A binder to this site on a virulence factor domain-containing protein faces a mixed chemical problem. Exposed aromatic and aliphatic side chains lie among charges, amides and backbone groups, so the binder has to cover greasy surface without leaving polar atoms unpaired. All structures and binding outcomes described here are computational predictions, not measurements.

Target sequence: MINIKIMYWKEIPVQILVEDSCIKRSVELDQRFQQAVDSIAMFDGSMGTDAYLDGWQWIESKSNMTLEIAIDKLTKYYNEGVPDNFVSNIRDQIKNGSRNESPGSIEKWINHDKPI

The starting binder is a nanobody, numbered sequentially rather than by an antibody scheme: QVQLQESGGGLVQPGGSLRLSCAASGFTVSRAAMGWFRQAPGKEREFVAASAWSRGTTNYADSVKGRFTISTDNAKNTVYLQMNSLNSGDTAVYYCAANDFAYYPSSKEELYNYWGQGTQVTVSS

Co-folded model of the target and the binder:
């Protein structure tokens, strides 16, 4: 049994942390995710305000996968699965008032099952 | 693996100064969010200062603004807390904390995934 924590800024994932009783390991997702945070925070007016700082959170879950398999599957899930146009999709949602800022909301755009 | 080791605590007179050090291993402080927290006896742990060095940003608790300064020595992979104009309200165990991939100087302790064991600072007349 391992613990998995995913760091989000609002709906955008940026970092995966996995741990068991012995080991804690962290990996950063592709740079496009942090770049998306920067772009959206400027677009939605969060940049330079408390809303930007308040947007960061860990989302925890547990898994029976090994630490190495969990990292591999989760990084592939986000890095390969999130569409290239996801930033444009978020901007469109902001413009039309349909944005869901909750962690997990953009995962509906990924064409395969979440490994956890 | 990731380790944080605080040092530099001690006994100091009111109005005095002290510099705390936090030696980091297993990650690069210049790419991390680094924070200092403190806990006085019988109180909840509270935020003191943080920096997100990749963005050149800092964040300070109101109670320490203008008196405390967070800085780094990248060659030693070490974070410092310079504490000036100390008063009895600064007496606490001081903890170093890190998030090895963060770009924000968060005041929320739950966002830091690595912690040191603490160093005692005592301000007494």
């Amino acid at each position: 049994m391992i613990n998995i924590k995913i760091m989000y800024w609002k709906e955008i994932p940026v970092q995966i942390l996995v741990e068991d009783s012995c080991i804690k390991r962290s990996v950063e997702l592709d740079q496009r995710f942090q770049q998306a945070v920067d772009s959206i925070a400027m677009f939605d007016g969060s940049m330079g305000t408390d809303a930007y700082l308040d947007g960061w959170q860990w989302i925890e879950s547990k898994s029976n996968m090994t630490l190495e398999i969990a990292i591999d599957k989760l990084t592939k899930y986000y890095n390969e699965g999130v569409p290239d146009n996801f930033v444009s999709n978020i901007r469109d949602q902001i413009k039309n008032g349909s944005r869901n800022e909750s962690p997990g909301s953009i995962e509906k755009w990924i064409n395969h099952d979440k490994p956890i | 693996q990731v380790q944080l080791q605080e040092s530099g605590g001690g006994l100091v007179q009111p109005g005095g100064s002290l510099r705390l050090s936090c030696a980091a291993s297993g990650f690069t402080v210049s790419r991390a969010a680094m924070g200092w927290f403190r806990q006085a006896p019988g109180k909840e742990r509270e935020f003191v200062a943080a920096s997100a060095w990749s963005r050149g940003t800092t964040n300070y608790a109101d109670s320490v603004k203008g008196r405390f300064t967070i800085s780094t020595d990248n060659a030693k992979n070490t974070v410092y807390l310079q504490m000036n104009s100390l008063n009895s309200g600064d007496t606490a165990v001081y903890y170093c904390a890190a998030n090895d991939f963060a770009y924000y100087p968060s005041s929320k302790e739950e966002l830091y995934n690595y912690w040191g064991q603490g160093t005692q600072v005592t301000v007494s007349s």

It engages the target mainly through CDR3 and serves as the initial working design.

## Candidate 1: Asn99→Val

The binder's Asn99, in CDR3, hydrogen-bonds to target Gln15. With valine there, predicted affinity rises sharply, and the substitution is kept. Val99 only grazes target Trp58, while binder Asp100 now bonds to Gln15 through backbone. With so little direct contact, the benefit may come from valine shaping the loop.

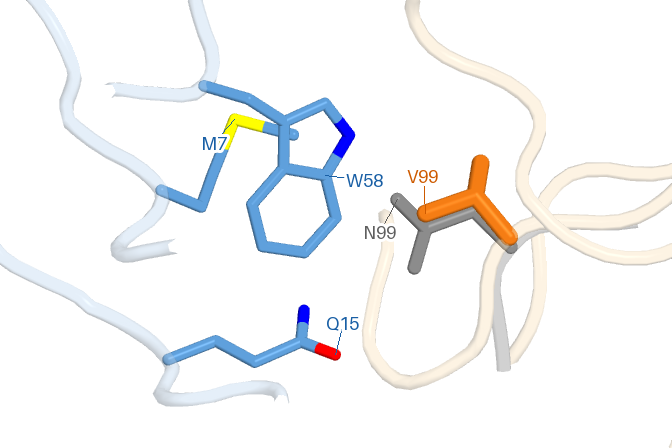
Asn99→Val near target Met7, Gln15 and Trp58, with the old side chain gray, the new one orange and target residues blue. Only one of the repeated predictions is pictured each time, with dashes for its possible hydrogen bonds; only those that persist from model to model count as bonds in the text.

## Candidate 2: Arg55→Tyr + Phe101→Leu

Arg55 in CDR2 forms a salt bridge with target Asp38, and Phe101 in CDR3 rests against target Gln15, Ser26, Val27 and Glu28. Predicted affinity falls steeply. The pose shifts, Tyr55 finds no lasting partner, and Leu101 loses Val27. A backbone bond from Leu101 to Gln15 and a salt bridge from binder Arg31 to Glu28 apparently cannot compensate. Either substitution could be responsible.

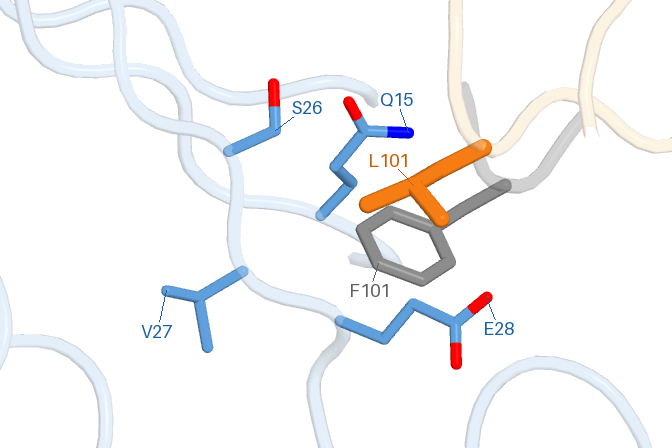
Phe101→Leu beside target Gln15, Ser26, Val27 and Glu28.

## Candidate 3: Glu110→Tyr + Tyr114→Asp

In CDR3, Glu110 brushes target Trp58 and Tyr114 lies against target Lys24. The pair brings a large fall in predicted affinity. Asp114 forms a salt bridge with Lys24, and Tyr110 only skims target Trp56 and Trp58. An exposed charge pair may be worth less than aromatic packing, though the two effects cannot be separated.

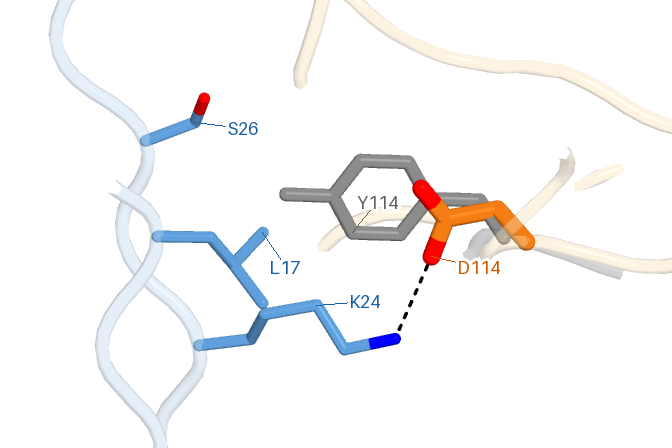
Tyr114→Asp with target Leu17, Lys24 and Ser26.

## Candidate 4: Leu111→Phe

Leu111 in CDR3 contacts target Trp56 and Gln57 and makes a backbone hydrogen bond to Trp58. Predicted affinity falls. Phe111 keeps the bond but packs against target Met7 instead. Despite added contacts elsewhere, the rigid ring seems to fit this strand less well than leucine.

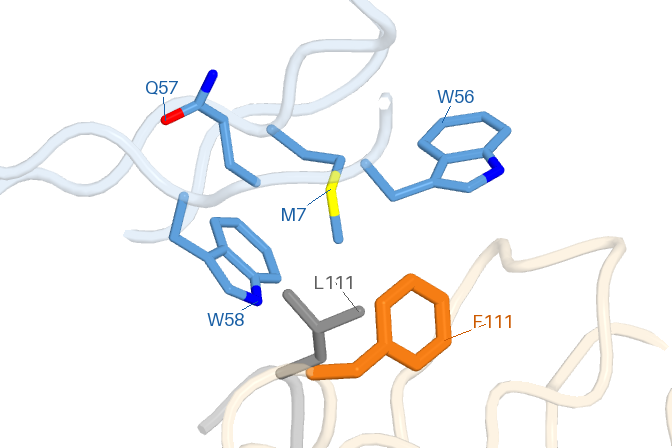
Leu111→Phe among target Met7, Trp56, Gln57 and Trp58.

## Candidate 5: Phe101→Val

Phe101 spans target Gln15 and the strand from Ser26 to Glu28. Shortening it to valine makes predicted affinity fall heavily. Val101 reaches only Gln15 and Glu28; binder Tyr103 loses its hydrogen bond to Glu28 and replaces Tyr104 against target Trp56. The phenyl ring probably both covers this patch and positions its neighbors.

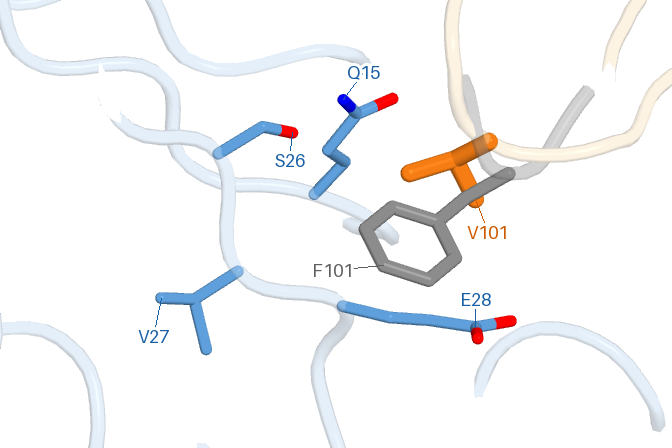
Phe101→Val facing target Gln15, Ser26, Val27 and Glu28.

## Candidate 6: Asn113→Trp

Asn113 in CDR3 touches target Leu17 and makes a backbone hydrogen bond to Lys24. The result is a steep fall in predicted affinity. The nanobody adopts a different pose, with Trp113 against target Tyr52 and Leu53, suggesting that the indole is too bulky for the original position.

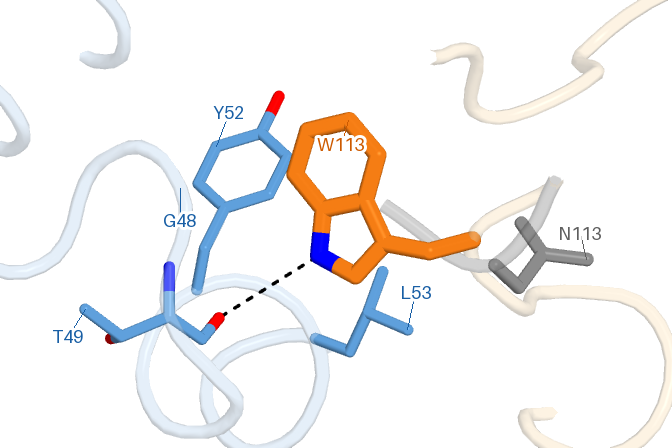
Asn113→Trp near target Gly48, Thr49, Tyr52 and Leu53, with the old binder laid onto the new pose.

## Candidate 7: Phe101→Leu

Here leucine alone replaces the ring that covers target Gln15, Ser26, Val27 and Glu28. Predicted affinity falls far below that of the working design, and no reliable pose emerges. Hydrophobicity by itself appears insufficient, and this substitution could account for the loss in candidate 2.

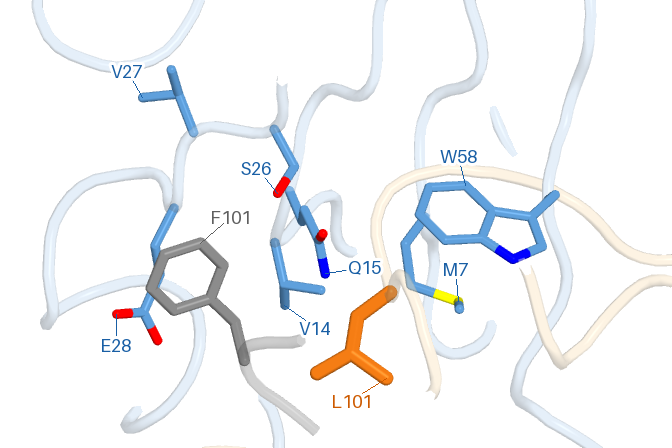
Phe101→Leu overlaid on the earlier pose, with target Gln15, Ser26, Val27, Glu28 and nearby residues.

## Candidate 8: Phe101→Ser + Tyr104→Asp

Both CDR3 rings become small polar groups: Phe101 from the patch around target Ser26, and Tyr104 from against target Trp56. Again predicted affinity falls greatly. The binder cannot be placed with confidence, plausibly because so much packing surface is gone, but neither substitution can be singled out.

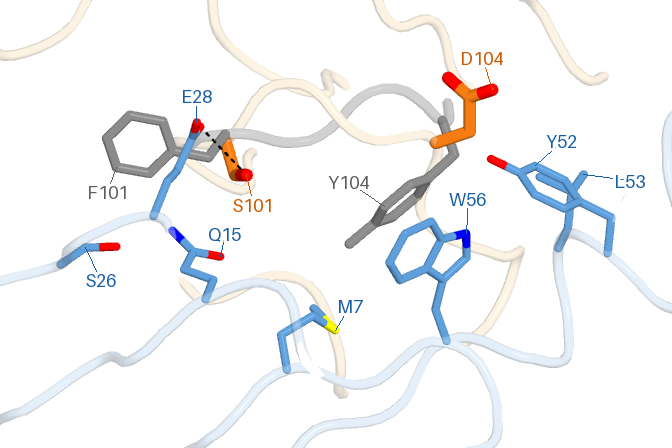
Phe101→Ser + Tyr104→Asp with target Gln15, Ser26, Glu28, Trp56 and nearby residues.

## Candidate 9: Asn113→Thr

Threonine replaces the asparagine that sits on target Leu17 and bonds through backbone to Lys24. Predicted affinity rises, and Thr113 joins Val99 in the working design. It retains both interactions and also packs against target Trp58. Its compact, methyl-bearing side chain likely suits these nonpolar neighbors better than an amide.

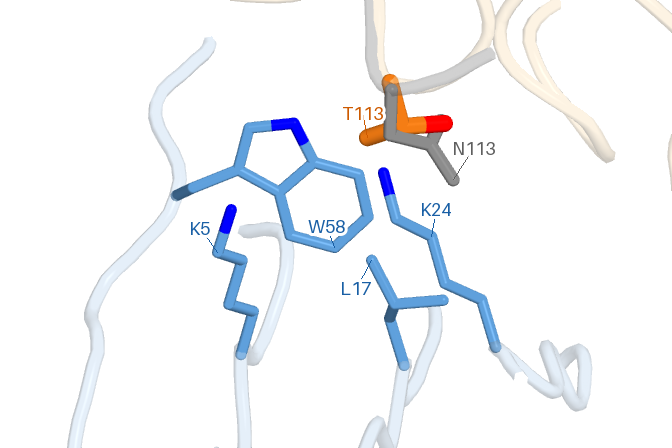
Asn113→Thr among target Lys5, Leu17, Lys24 and Trp58.

## Candidate 10: Thr113→His

Thr113 contacts target Leu17 and Trp58 and holds the backbone bond to Lys24. With histidine, predicted affinity falls. His113 preserves all of these, reaches target Lys5 and hydrogen-bonds to Trp58, so the contacts do not explain the loss. A larger polar ring may be costly to accommodate here.

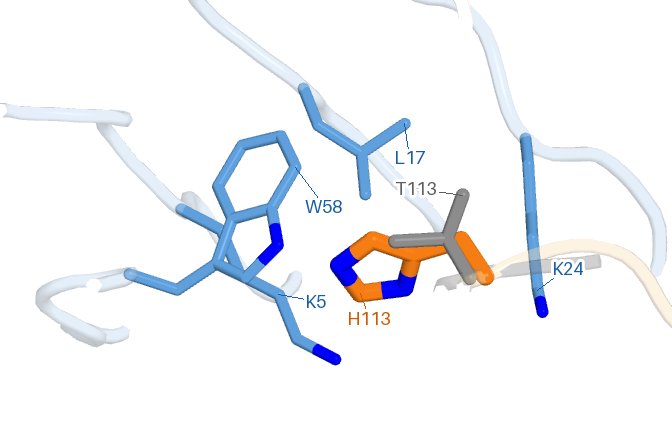
Thr113→His among target Lys5, Leu17, Lys24 and Trp58.

## Candidate 11: Phe101→Val

Valine is tried with Thr113 present, where Phe101 still covers target Gln15 and Ser26 through Glu28. The fall in predicted affinity is again large. Contact with Ser26 and Val27 disappears, as do the bonds from binder Asp100 to Gln15 and Tyr103 to Glu28, reinforcing the idea that the ring supports the surrounding loop.

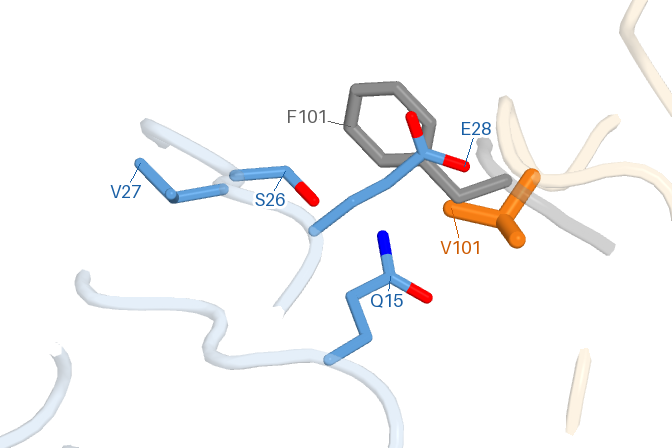
Phe101→Val beside target Gln15, Ser26, Val27 and Glu28.

## Candidate 12: Lys108→Tyr

In the working design, CDR3 residue Lys108 makes only glancing contact with target Leu53 and Asp54. Predicted affinity falls sharply, and no dependable pose is found. A flexible, positive side chain may matter near this acidic residue even without close contact.

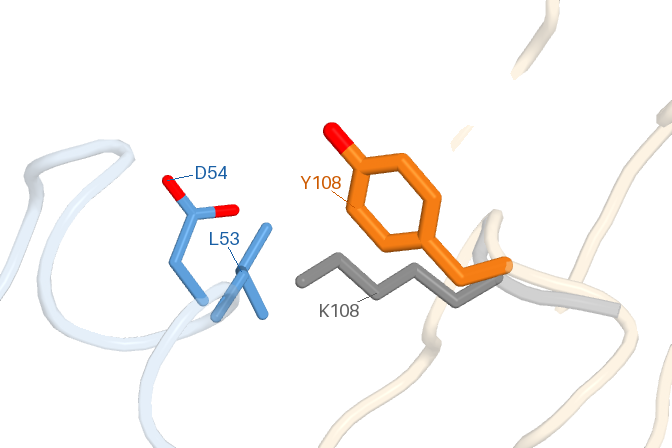
Lys108→Tyr overlaid on the earlier pose, near target Leu53 and Asp54.

## Candidate 13: Pro105→Ala + Lys108→Arg

Pro105 in CDR3 has no consistent target contact, while Lys108 brushes target Leu53 and Asp54. Together the substitutions make predicted affinity rise, and both are carried forward. Arg108 hydrogen-bonds to the backbone of target Leu53 and Trp56, and Ala105 lightly touches Leu53. Guanidinium suits backbone carbonyls, but removing proline may also relax the loop, so the credit belongs to the pair.

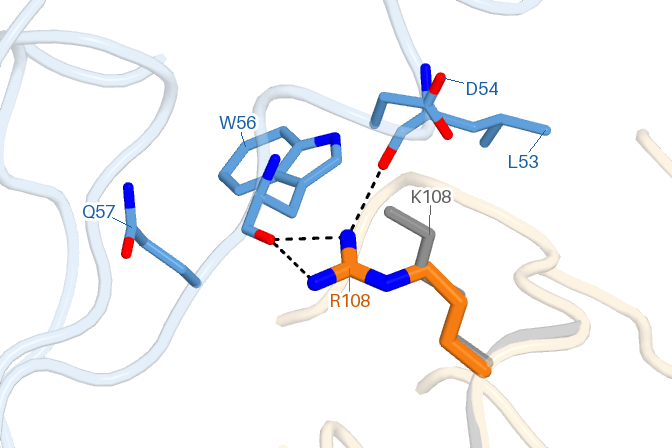
Lys108→Arg with target Leu53, Asp54, Trp56 and Gln57.

## Candidate 14: Tyr104→Lys

Tyr104 packs against target Trp56. Lysine there gives a large fall in predicted affinity, although it touches both Trp56 and target Leu53, and binder Leu111 gains contact with target Met7. A charged, flexible chain is probably a poor substitute for a ring on this nonpolar surface.

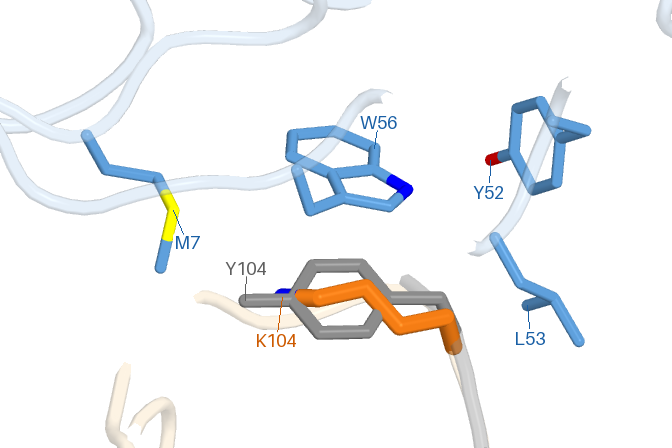
Tyr104→Lys near target Met7, Tyr52, Leu53 and Trp56.

## Candidate 15: Asp100→Ser + Phe101→Trp

Asp100 makes a backbone hydrogen bond to target Gln15, next to Phe101 on Gln15, Ser26, Val27 and Glu28. Predicted affinity falls markedly. Ser100 keeps the bond, while Trp101 loses Ser26. The larger ring may fit poorly, but losing the aspartate could also contribute.

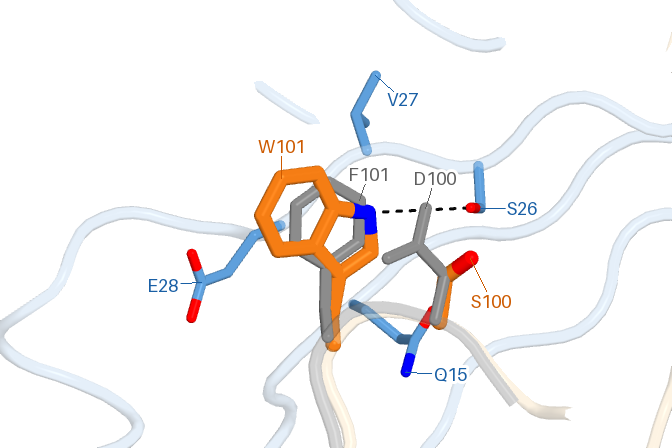
Asp100→Ser + Phe101→Trp with target Gln15, Ser26, Val27 and Glu28.

## What the target wants

The best design is candidate 13, carrying Asn99→Val + Pro105→Ala + Lys108→Arg + Asn113→Thr. Its modelled interface is confident, and its predicted affinity is far above that of the start.

Final sequence: QVQLQESGGGLVQPGGSLRLSCAASGFTVSRAAMGWFRQAPGKEREFVAASAWSRGTTNYADSVKGRFTISTDNAKNTVYLQMNSLNSGDTAVYYCAAVDFAYYASSREELYTYWGQGTQVTVSS

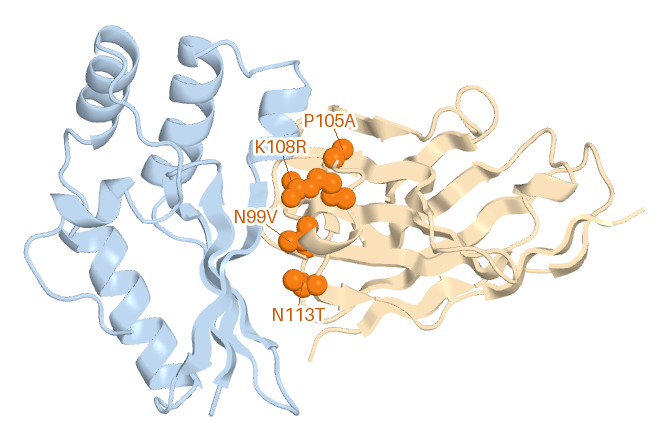
The final complex, with the target pale blue, the binder pale orange and the substituted side chains as orange spheres.

The predictions favor a CDR3 with binder Phe101 across target Gln15 and Ser26 through Glu28, Tyr104 and Leu111 on target Trp56, and compact Thr113 against target Leu17 and Trp58. They also favor valine at binder position 99, and Arg108, tested together with Ala105, reaching the target backbone.

The final model retains the pairings of binder Arg55, Tyr103 and Tyr114 with target Asp38, Glu28 and Lys24, respectively, though none is tested alone. Backbone hydrogen bonds join binder positions 100, 111 and 113 to the target's strands.

The predictions disfavor every tested replacement of Phe101, a charge at 104, and the rings tried at 108, 111 and 113. Throughout, they appear to reward side chains that fit the existing pose more than side chains that simply add contacts.